# Designing a minibinder for an SH3 domain-binding glutamic acid-rich-like protein

The target is the SH3 domain-binding glutamic acid-rich-like protein from Panheteroptera.

Target sequence: MVIKVYTSGISGNKEVKKRQQRIMMILESKGIAYEAIDITEPGNEDDKQFMQDHAKPKEGAKHPLPPQIFNELDYCGDYEGFDVANENDELEIFLKMPLPPAPPAPVVNGKVPEPEPEVNFGKITVHRELKFRLEN

Starting binder: QLSFKEFFNYKFYYDFENEEEQKIFIKLYLQYRLFVELERAYEEASEENDEEELEKKIEKIYKNIEENFEYAFQ

Structure prediction before any mutation:
Amino acid sequence: MVIKVYTSGISGNKEVKKRQQRIMMILESKGIAYEAIDITEPGNEDDKQFMQDHAKPKEGAKHPLPPQIFNELDYCGDYEGFDVANENDELEIFLKMPLPPAPPAPVVNGKVPEPEPEVNFGKITVHRELKFRLEN
Amino acid sequence: QLSFKEFFNYKFYYDFENEEEQKIFIKLYLQYRLFVELERAYEEASEENDEEELEKKIEKIYKNIEENFEYAFQ
């Protein structure tokens, strides 16, 4: 399972750059594996088309705008959704990550909930996004 | 004095202090990229002699570059 962050790698808008960087910084700090996909990079035209076809544009917008976040092929949302989910400590739900099994619920009316499959987050990879301005 | 070749290599990493300079570099990058992609399309068409395929490829190149411009300056 890999989180996909569709970005614009060329941006004249500093706020967009900050938002894209913040998404990746938060994912790294939580040890969530992800791939950043620059939709403006030569050769990524199919990735750009995929984002355009499967992400939701804001009300009145012609196209969905980066950043856009997917879990593999499944649409999760945009920066605003990511930010709210992170503030509410619900990022794993927003990213559609499998949850740990819930404790067994008390049996009521003879219906027993089935446990969810357990998903191991032990593949947490801490990657810091490196900027080449390390020593200026 | 970065060349356009060096600009391609550093565009995602280079942090301009001046927002106006950053916008100028992005416009130059996209113009250069448009030129290179069009030049390649014409070279390939001369080998295949398919004018209809060339027109479709040119249209796709312009559409792609225009979209990237919109994303860069959203």

Every structure and binding outcome here is a computed prediction, with no experimental measurement behind it.

## Around the target's Thr40 and Lys48

Step 1. Do the substitutions F4V, F12A and N64D together leave predicted binding intact?

Result: No, they severely impair it. In the starting design, our first baseline, Phe4 and Phe12 of helix 1 make no lasting target contact, while Asn64 of helix 3 hydrogen-bonds to target Lys48. The variant cannot be placed reliably on the target, and no single substitution can be blamed.

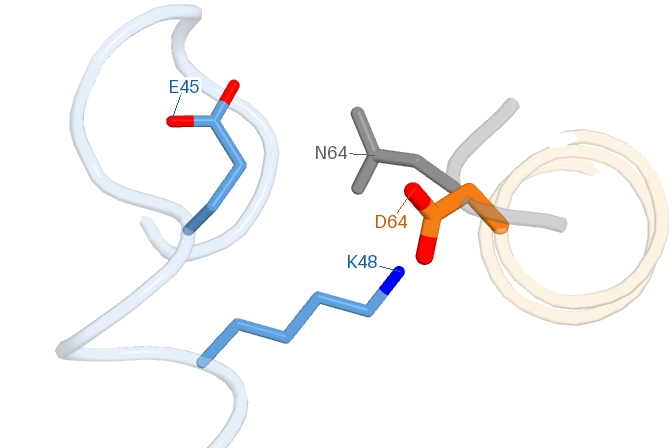
N64D beside target Glu45 and Lys48, with the old side chain gray, the new one orange and target residues blue. These views use one predicted model apiece and draw its polar contacts as dashes; the text follows the consensus of the predictions, so the two can differ.

Step 2. Is predicted binding preserved in the E67D variant?

Result: No, it is greatly reduced. Glu67 in helix 3 lies against target Lys48, forms a salt bridge with it and hydrogen-bonds to target Gln52. With aspartate, no dependable complex emerges. The charge is unchanged, so the shorter side chain probably fails to reach these partners.

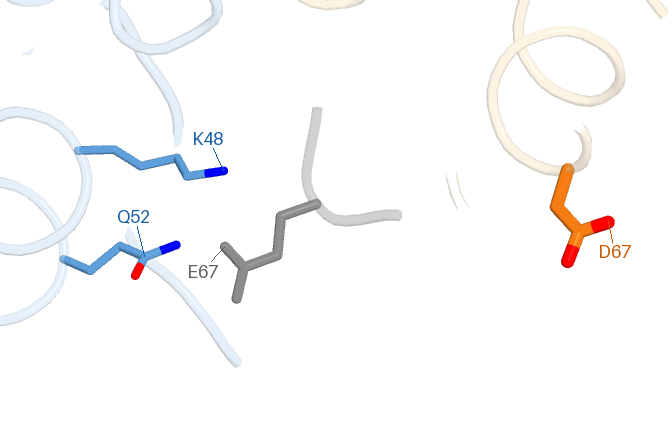
E67D with target Lys48 and Gln52.

Step 3. After R33E, does predicted binding go down?

Result: Yes, it goes down. Arg33 in helix 2 hydrogen-bonds to the backbone of target Thr40, touches Pro42 and forms a salt bridge with Glu45. Glutamate keeps only the Pro42 contact, and the binder shifts. This acidic patch of the target seems to favor a positive hydrogen-bond donor.

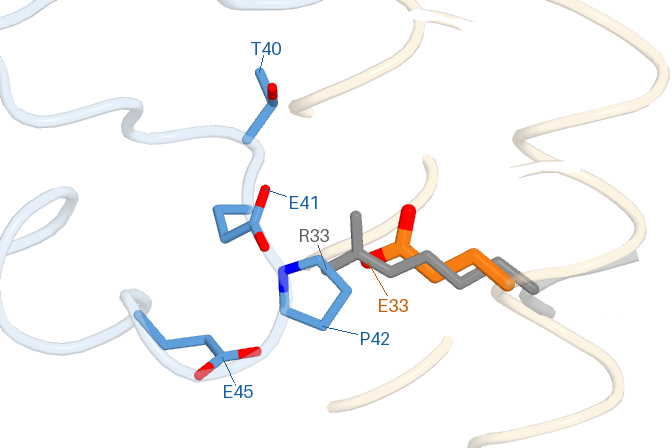
R33E with target Thr40, Glu41, Pro42 and Glu45.

Step 4. Is the variant with K23H, N64Q, E67W and Y71L predicted to bind more strongly?

Result: No, it appears to bind more weakly. In the baseline, binder Lys23 touches target Gly12, and Asn64 and Glu67 bond to target Lys48. Binder Tyr71 nestles among target Ile39, Lys48, Met51, Leu65 and Pro66 and hydrogen-bonds to Gln52. The variant has no trustworthy placement, and the cost cannot be divided among its substitutions.

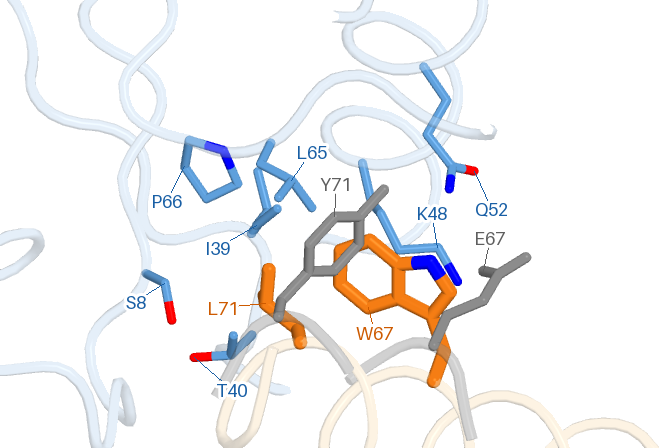
Y71L and E67W with target residues including Ile39, Lys48, Gln52, Leu65 and Pro66.

## Binder helices 1 and 3

Step 5. Do F4V, F8H, K11I and N64D together leave predicted binding intact?

Result: Yes, and they improve it, giving a new baseline. The binder shifts, and three previously uninvolved helix 1 positions meet the target. Val4 touches target Pro42, Ile11 touches target Ile10, and His8 lies against target Ile10, Glu41 and Pro42 while hydrogen-bonding to Asp38. Binder Asp64 gains a salt bridge with target Lys48, though near the like-charged Glu45.

Binder Asp15 loses its salt bridge to target Lys17, and binder Asn68 its hydrogen bond to the target's Thr40 backbone. Recruiting helix 1 plausibly outweighs those losses, but the credit belongs to the group.

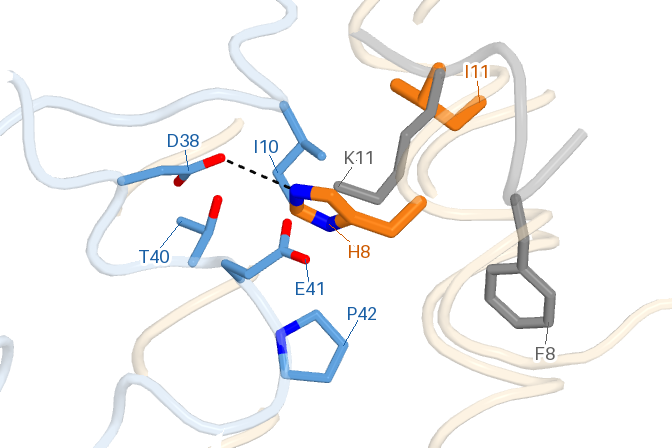
F8H and K11I with target Ile10, Asp38, Thr40, Glu41 and Pro42.

Step 6. Is predicted binding preserved in the D64P variant?

Result: No, it falls sharply. Binder Asp64 holds target Lys48 through a salt bridge and a backbone hydrogen bond, and with proline no convincing complex forms. Proline offers lysine no polar side chain and may also distort helix 3.

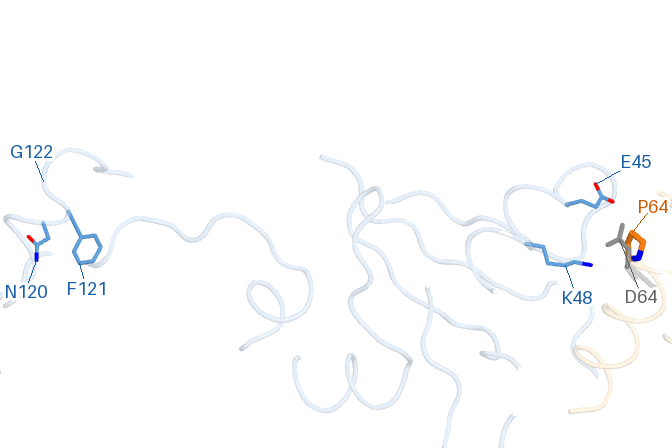
D64P with nearby target residues, including Glu45 and Lys48.

## Binder helix 2 and its surroundings

Step 7. After L30N, A41E, Y62F and K63E, does predicted binding go down?

Result: Yes, a long way. In helix 2, Leu30 only grazes target Ile10 and Leu134, and Ala41 has no regular contact. In helix 3, Tyr62 brushes target Leu130, and Lys63 brushes target Gln49 and Gln52. Such faint contacts do not explain why the variant finds no reliable position.

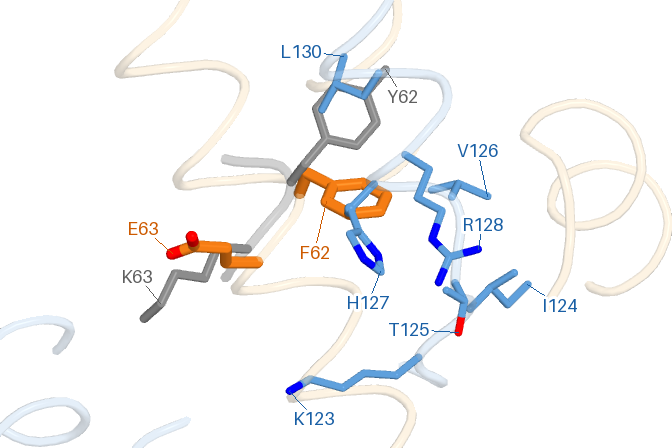
Y62F and K63E with target Lys123 through Arg128 and Leu130.

Step 8. Is the L30A variant predicted to bind more strongly?

Result: No, it appears to bind far more weakly, with no credible placement. Binder Leu30 has little contact to lose with target Ile10 and Leu134. Since both alanine here and asparagine in step 7 accompany large losses, leucine's hydrophobic bulk may support the binder's own fold.

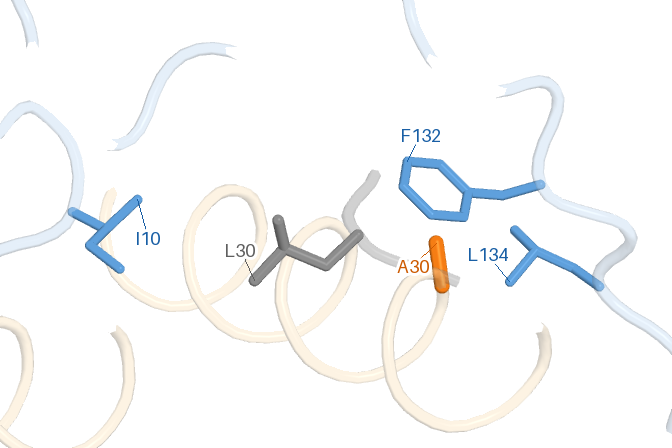
L30A with target Ile10, Phe132 and Leu134.

Step 9. Does Y29F leave predicted binding intact?

Result: No, it impairs binding. Either ring in helix 2 rests against target Ile10, but without the hydroxyl the binder shifts, and its Glu19 gains contact with target Lys14. These contacts do not account for the decline.

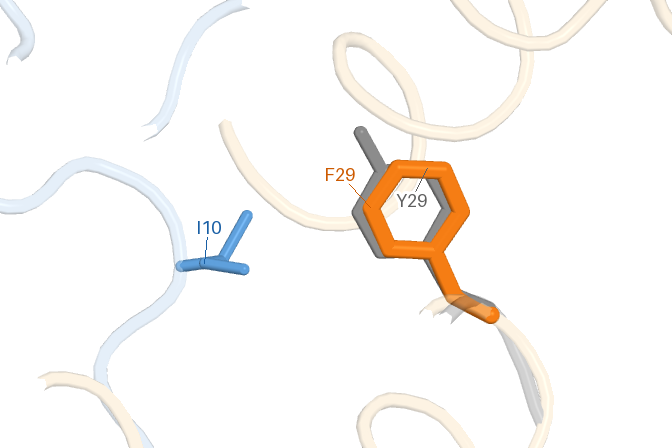
Y29F with target Ile10.

Step 10. Is predicted binding preserved in the E19R variant?

Result: No, it is much reduced. Glu19 in helix 2 lightly touches target Gly12, Asn13 and Lys14, and the arginine variant has no dependable position. With target Lys14 and Lys17 nearby, repulsion between positive charges is a likely cause.

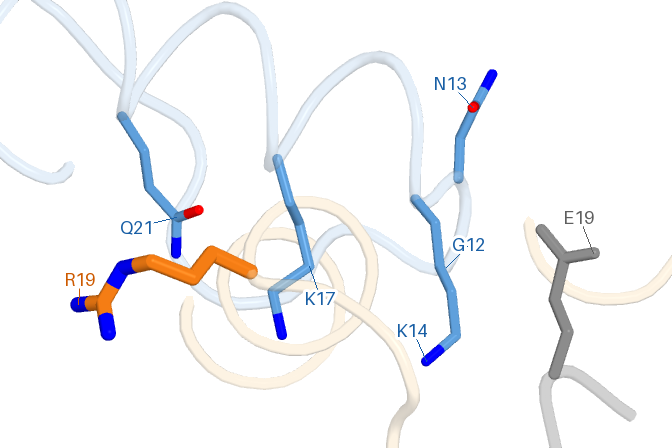
E19R with target Gly12, Asn13, Lys14, Lys17 and Gln21.

Step 11. After Q22E, does predicted binding go down?

Result: No, it goes up instead, and this variant becomes the baseline. Gln22 in helix 2 hydrogen-bonds to the backbone of target Ser11. Glutamate trades that for a salt bridge with target Lys17 as the binder shifts. A negative charge seems to suit this lysine-rich patch, consistent with step 10.

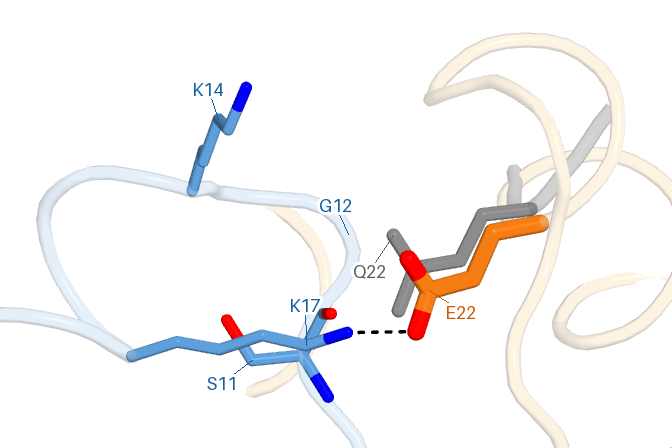
Q22E with target Ser11, Gly12, Lys14 and Lys17.

## Binder helix 3 beside the target's Lys48

Step 12. Is the D64Y variant predicted to bind more strongly?

Result: No, it appears to bind much more weakly. Tyrosine leans against target Glu45 and Lys48, but aspartate's salt bridge and backbone hydrogen bond to Lys48 are gone. A large ring is apparently a poor replacement for those polar bonds.

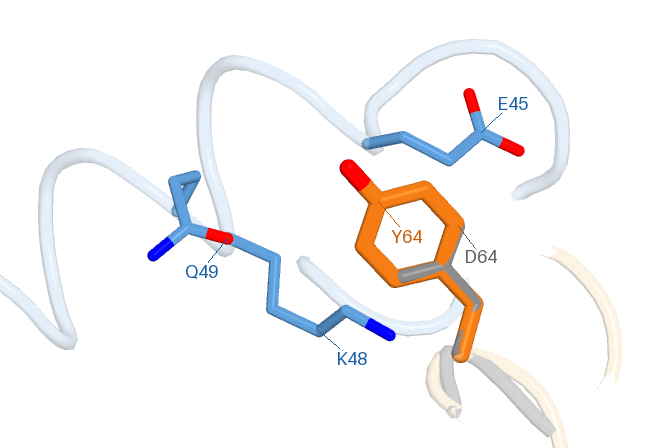
D64Y with target Glu45, Lys48 and Gln49.

Step 13. Does D64E leave predicted binding intact?

Result: No, it badly impairs binding. Glutamate keeps the charge with which binder Asp64 pairs with target Lys48, yet no reliable complex results. Length probably matters: an extra methylene could misplace the carboxylate or push it toward target Glu45.

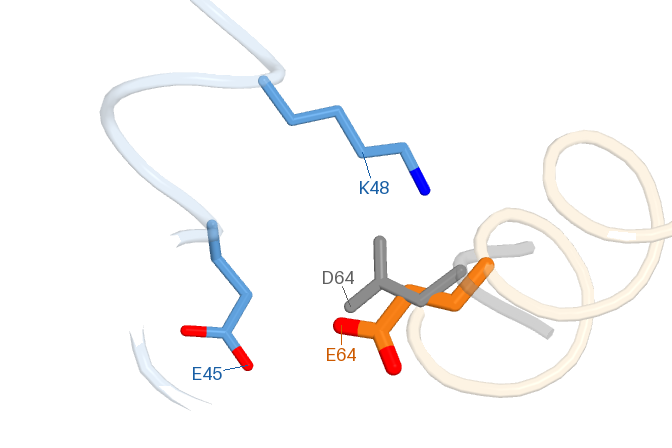
D64E with target Glu45 and Lys48.

Step 14. Is predicted binding preserved in the Y71L variant?

Result: No, it drops steeply. Binder Tyr71 sits among target Ile39, Lys48, Met51, His63, Leu65 and Pro66 and hydrogen-bonds to Gln52. The leucine variant cannot be positioned with confidence, probably because leucine fills less of this pocket and has no hydroxyl. Y71L alone is therefore costly and may have contributed in step 4.

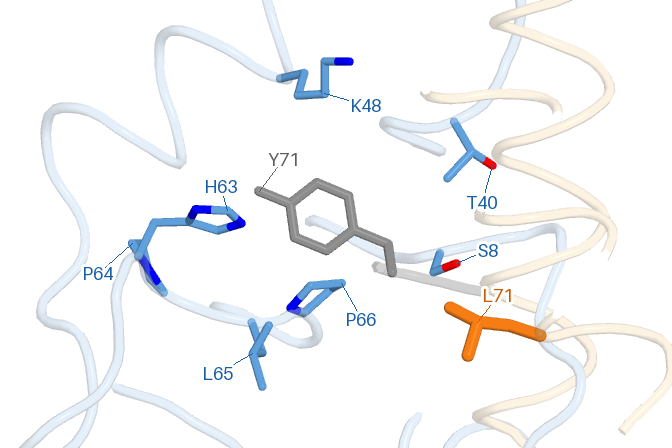
Y71L with target residues including Lys48, His63, Leu65 and Pro66.

## Across the binder's three helices

Step 15. After E19Y, does predicted binding go down?

Result: No, it stays about level, and the baseline keeps Glu19. That glutamate now touches target Gly12 and hydrogen-bonds to the Lys14 backbone, whereas tyrosine lies along target Lys14 and Lys17. The position evidently does not require a negative charge, although it tolerates arginine poorly.

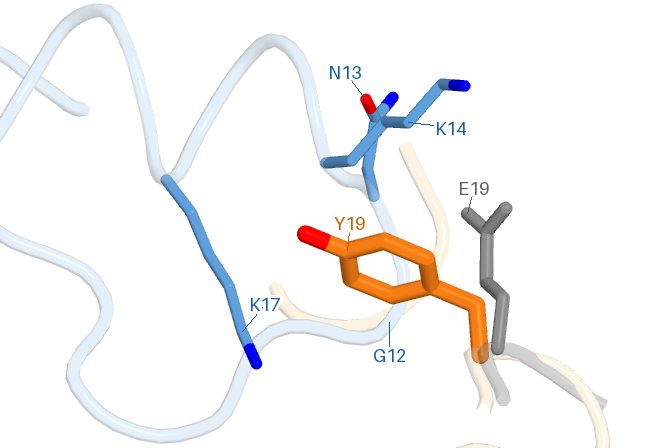
E19Y with target Gly12, Asn13, Lys14 and Lys17.

Step 16. Is the variant with E47K, E48T and D64N predicted to bind more strongly?

Result: Yes, it appears to, and it becomes the baseline. Binder positions 47 and 48 in helix 2 have no persistent target contact before or after. The restored Asn64 keeps the backbone hydrogen bond to target Lys48 and replaces the salt bridge with a hydrogen bond. A neutral amide may sit more comfortably near target Glu45, but the distant substitutions could also contribute.

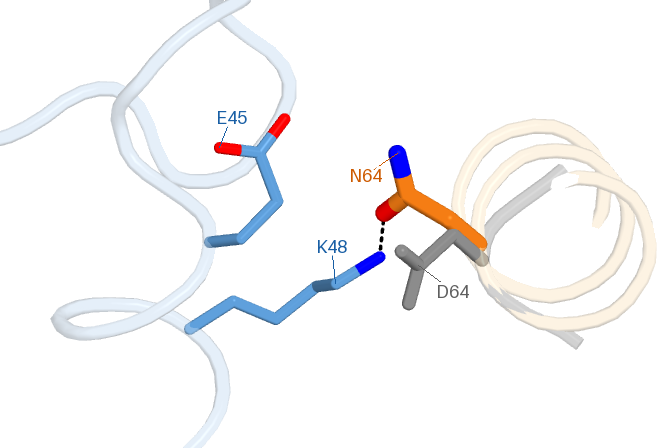
D64N with target Glu45 and Lys48.

Step 17. Do H8D, E17R, E19R and I26Y together leave predicted binding intact?

Result: No, they impair it heavily. Binder His8 touches target Ile10, Thr40, Glu41 and Pro42 and hydrogen-bonds to Asp38; aspartate loses all of this. Binder Arg17 gives up a faint loop contact with target Lys14, and Arg19 still touches Lys14 but no longer bonds to its backbone. Binder Tyr26 adds target Gly12 to isoleucine's contacts with Ile10 and Ser11.

Elsewhere, binder Val4 and Leu30 gain contact with target Ile10, but Ile11 and Phe12 disengage and Glu70 loses a salt bridge to target Lys62. Placing like charges together at binder positions 8 and 19 is a plausible cause, though not an isolated one.

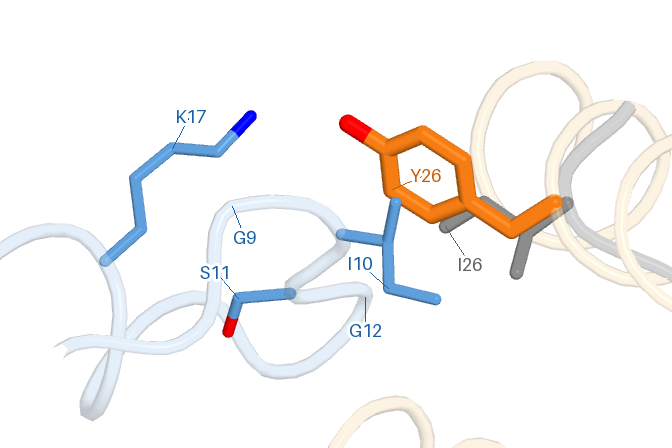
I26Y with target Gly9, Ile10, Ser11, Gly12 and Lys17.

Step 18. Is predicted binding preserved in the F12A variant?

Result: Preserved and improved, so the baseline takes Ala12. Both side chains in helix 1 touch target Gly9. With alanine, binder Tyr29 and Leu30 gain contact with target Ile10, while Glu70 loses its salt bridge to target Lys62 and Tyr71 leaves target His63. Less bulk may let the binder settle around Ile10. F12A is also part of the large loss in step 1, so its value probably depends on context.

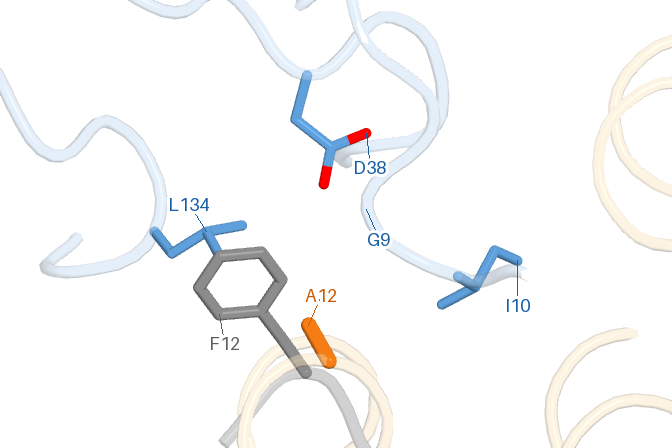
F12A with target Gly9, Ile10, Asp38 and Leu134.

Step 19. After K5M, E22D and A72L, does predicted binding go down?

Result: Yes, considerably. Met5 in helix 1 firms up lysine's light contact with target Glu41 and Pro42. Binder Asp22 pairs with target Lys14 instead of Lys17. Leu72 in helix 3 keeps alanine's contact with target Ile10 and its backbone bond to Gly12, and also reaches Thr40.

Meanwhile, binder His8 swaps its packing against target Thr40 for a hydrogen bond, and Tyr71 regains target His63. Binder Leu30 loses contact with target Ile10, and Asn68 its packing against Thr40. Crowding by Leu72 or the shorter acid could be responsible, but neither is tested alone.

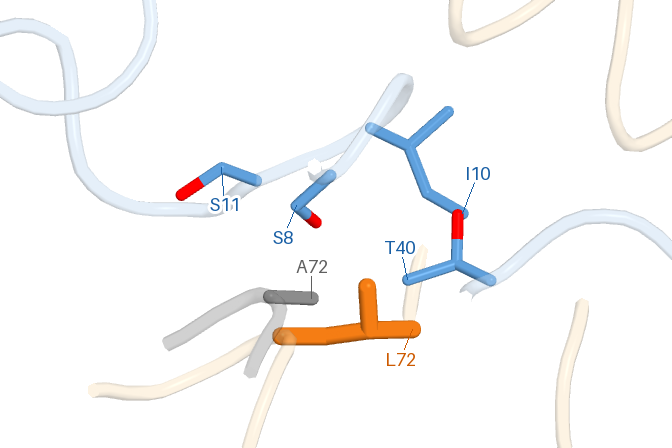
A72L with target Ser8, Ile10, Ser11 and Thr40.

## What the target wants from a binder

The best design is the baseline from step 18, with a confidently modelled interface and predicted binding far better than at the start. It carries F4V, F8H, K11I, F12A, Q22E, E47K and E48T, with position 64 back to asparagine.

Final binder: QLSVKEFHNYIAYYDFENEEEEKIFIKLYLQYRLFVELERAYEEASKTNDEEELEKKIEKIYKNIEENFEYAFQ

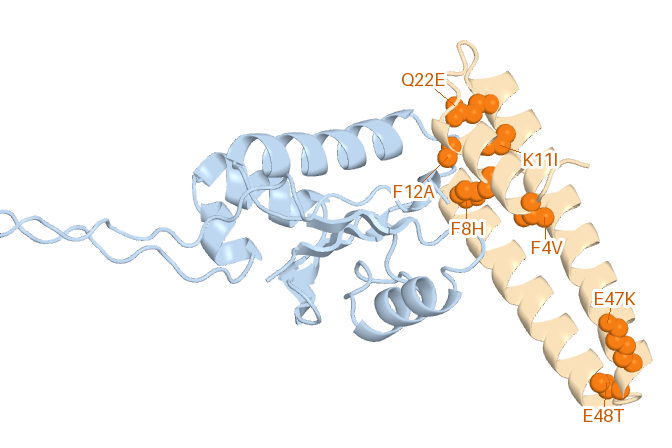
The whole final complex, with the target pale blue, the binder pale orange and side chains that differ from the start as orange spheres.

On binder helix 3, the predictions favor Tyr71 in the pocket by target Met51, Leu65 and Pro66, the full reach of Glu67 toward target Lys48 and Gln52, and a short polar residue, asparagine or aspartate, at 64.

Around target Gly9 and Ile10, they favor binder Tyr29, a hydrophobic Leu30 and a small Ala12. Binder Val4, His8 and Ile11 extend this surface toward target Asp38 and Pro42, although they are supported only as a group. Charges should complement the target, with binder Glu22 facing Lys17 and binder Arg33 facing Glu45.

The predictions argue against arginine at binder position 19, glutamate at 33, and proline, tyrosine or glutamate at 64. They also discourage trimming the side chains at 29, 30, 67 and 71, where even a conservative substitution can be costly.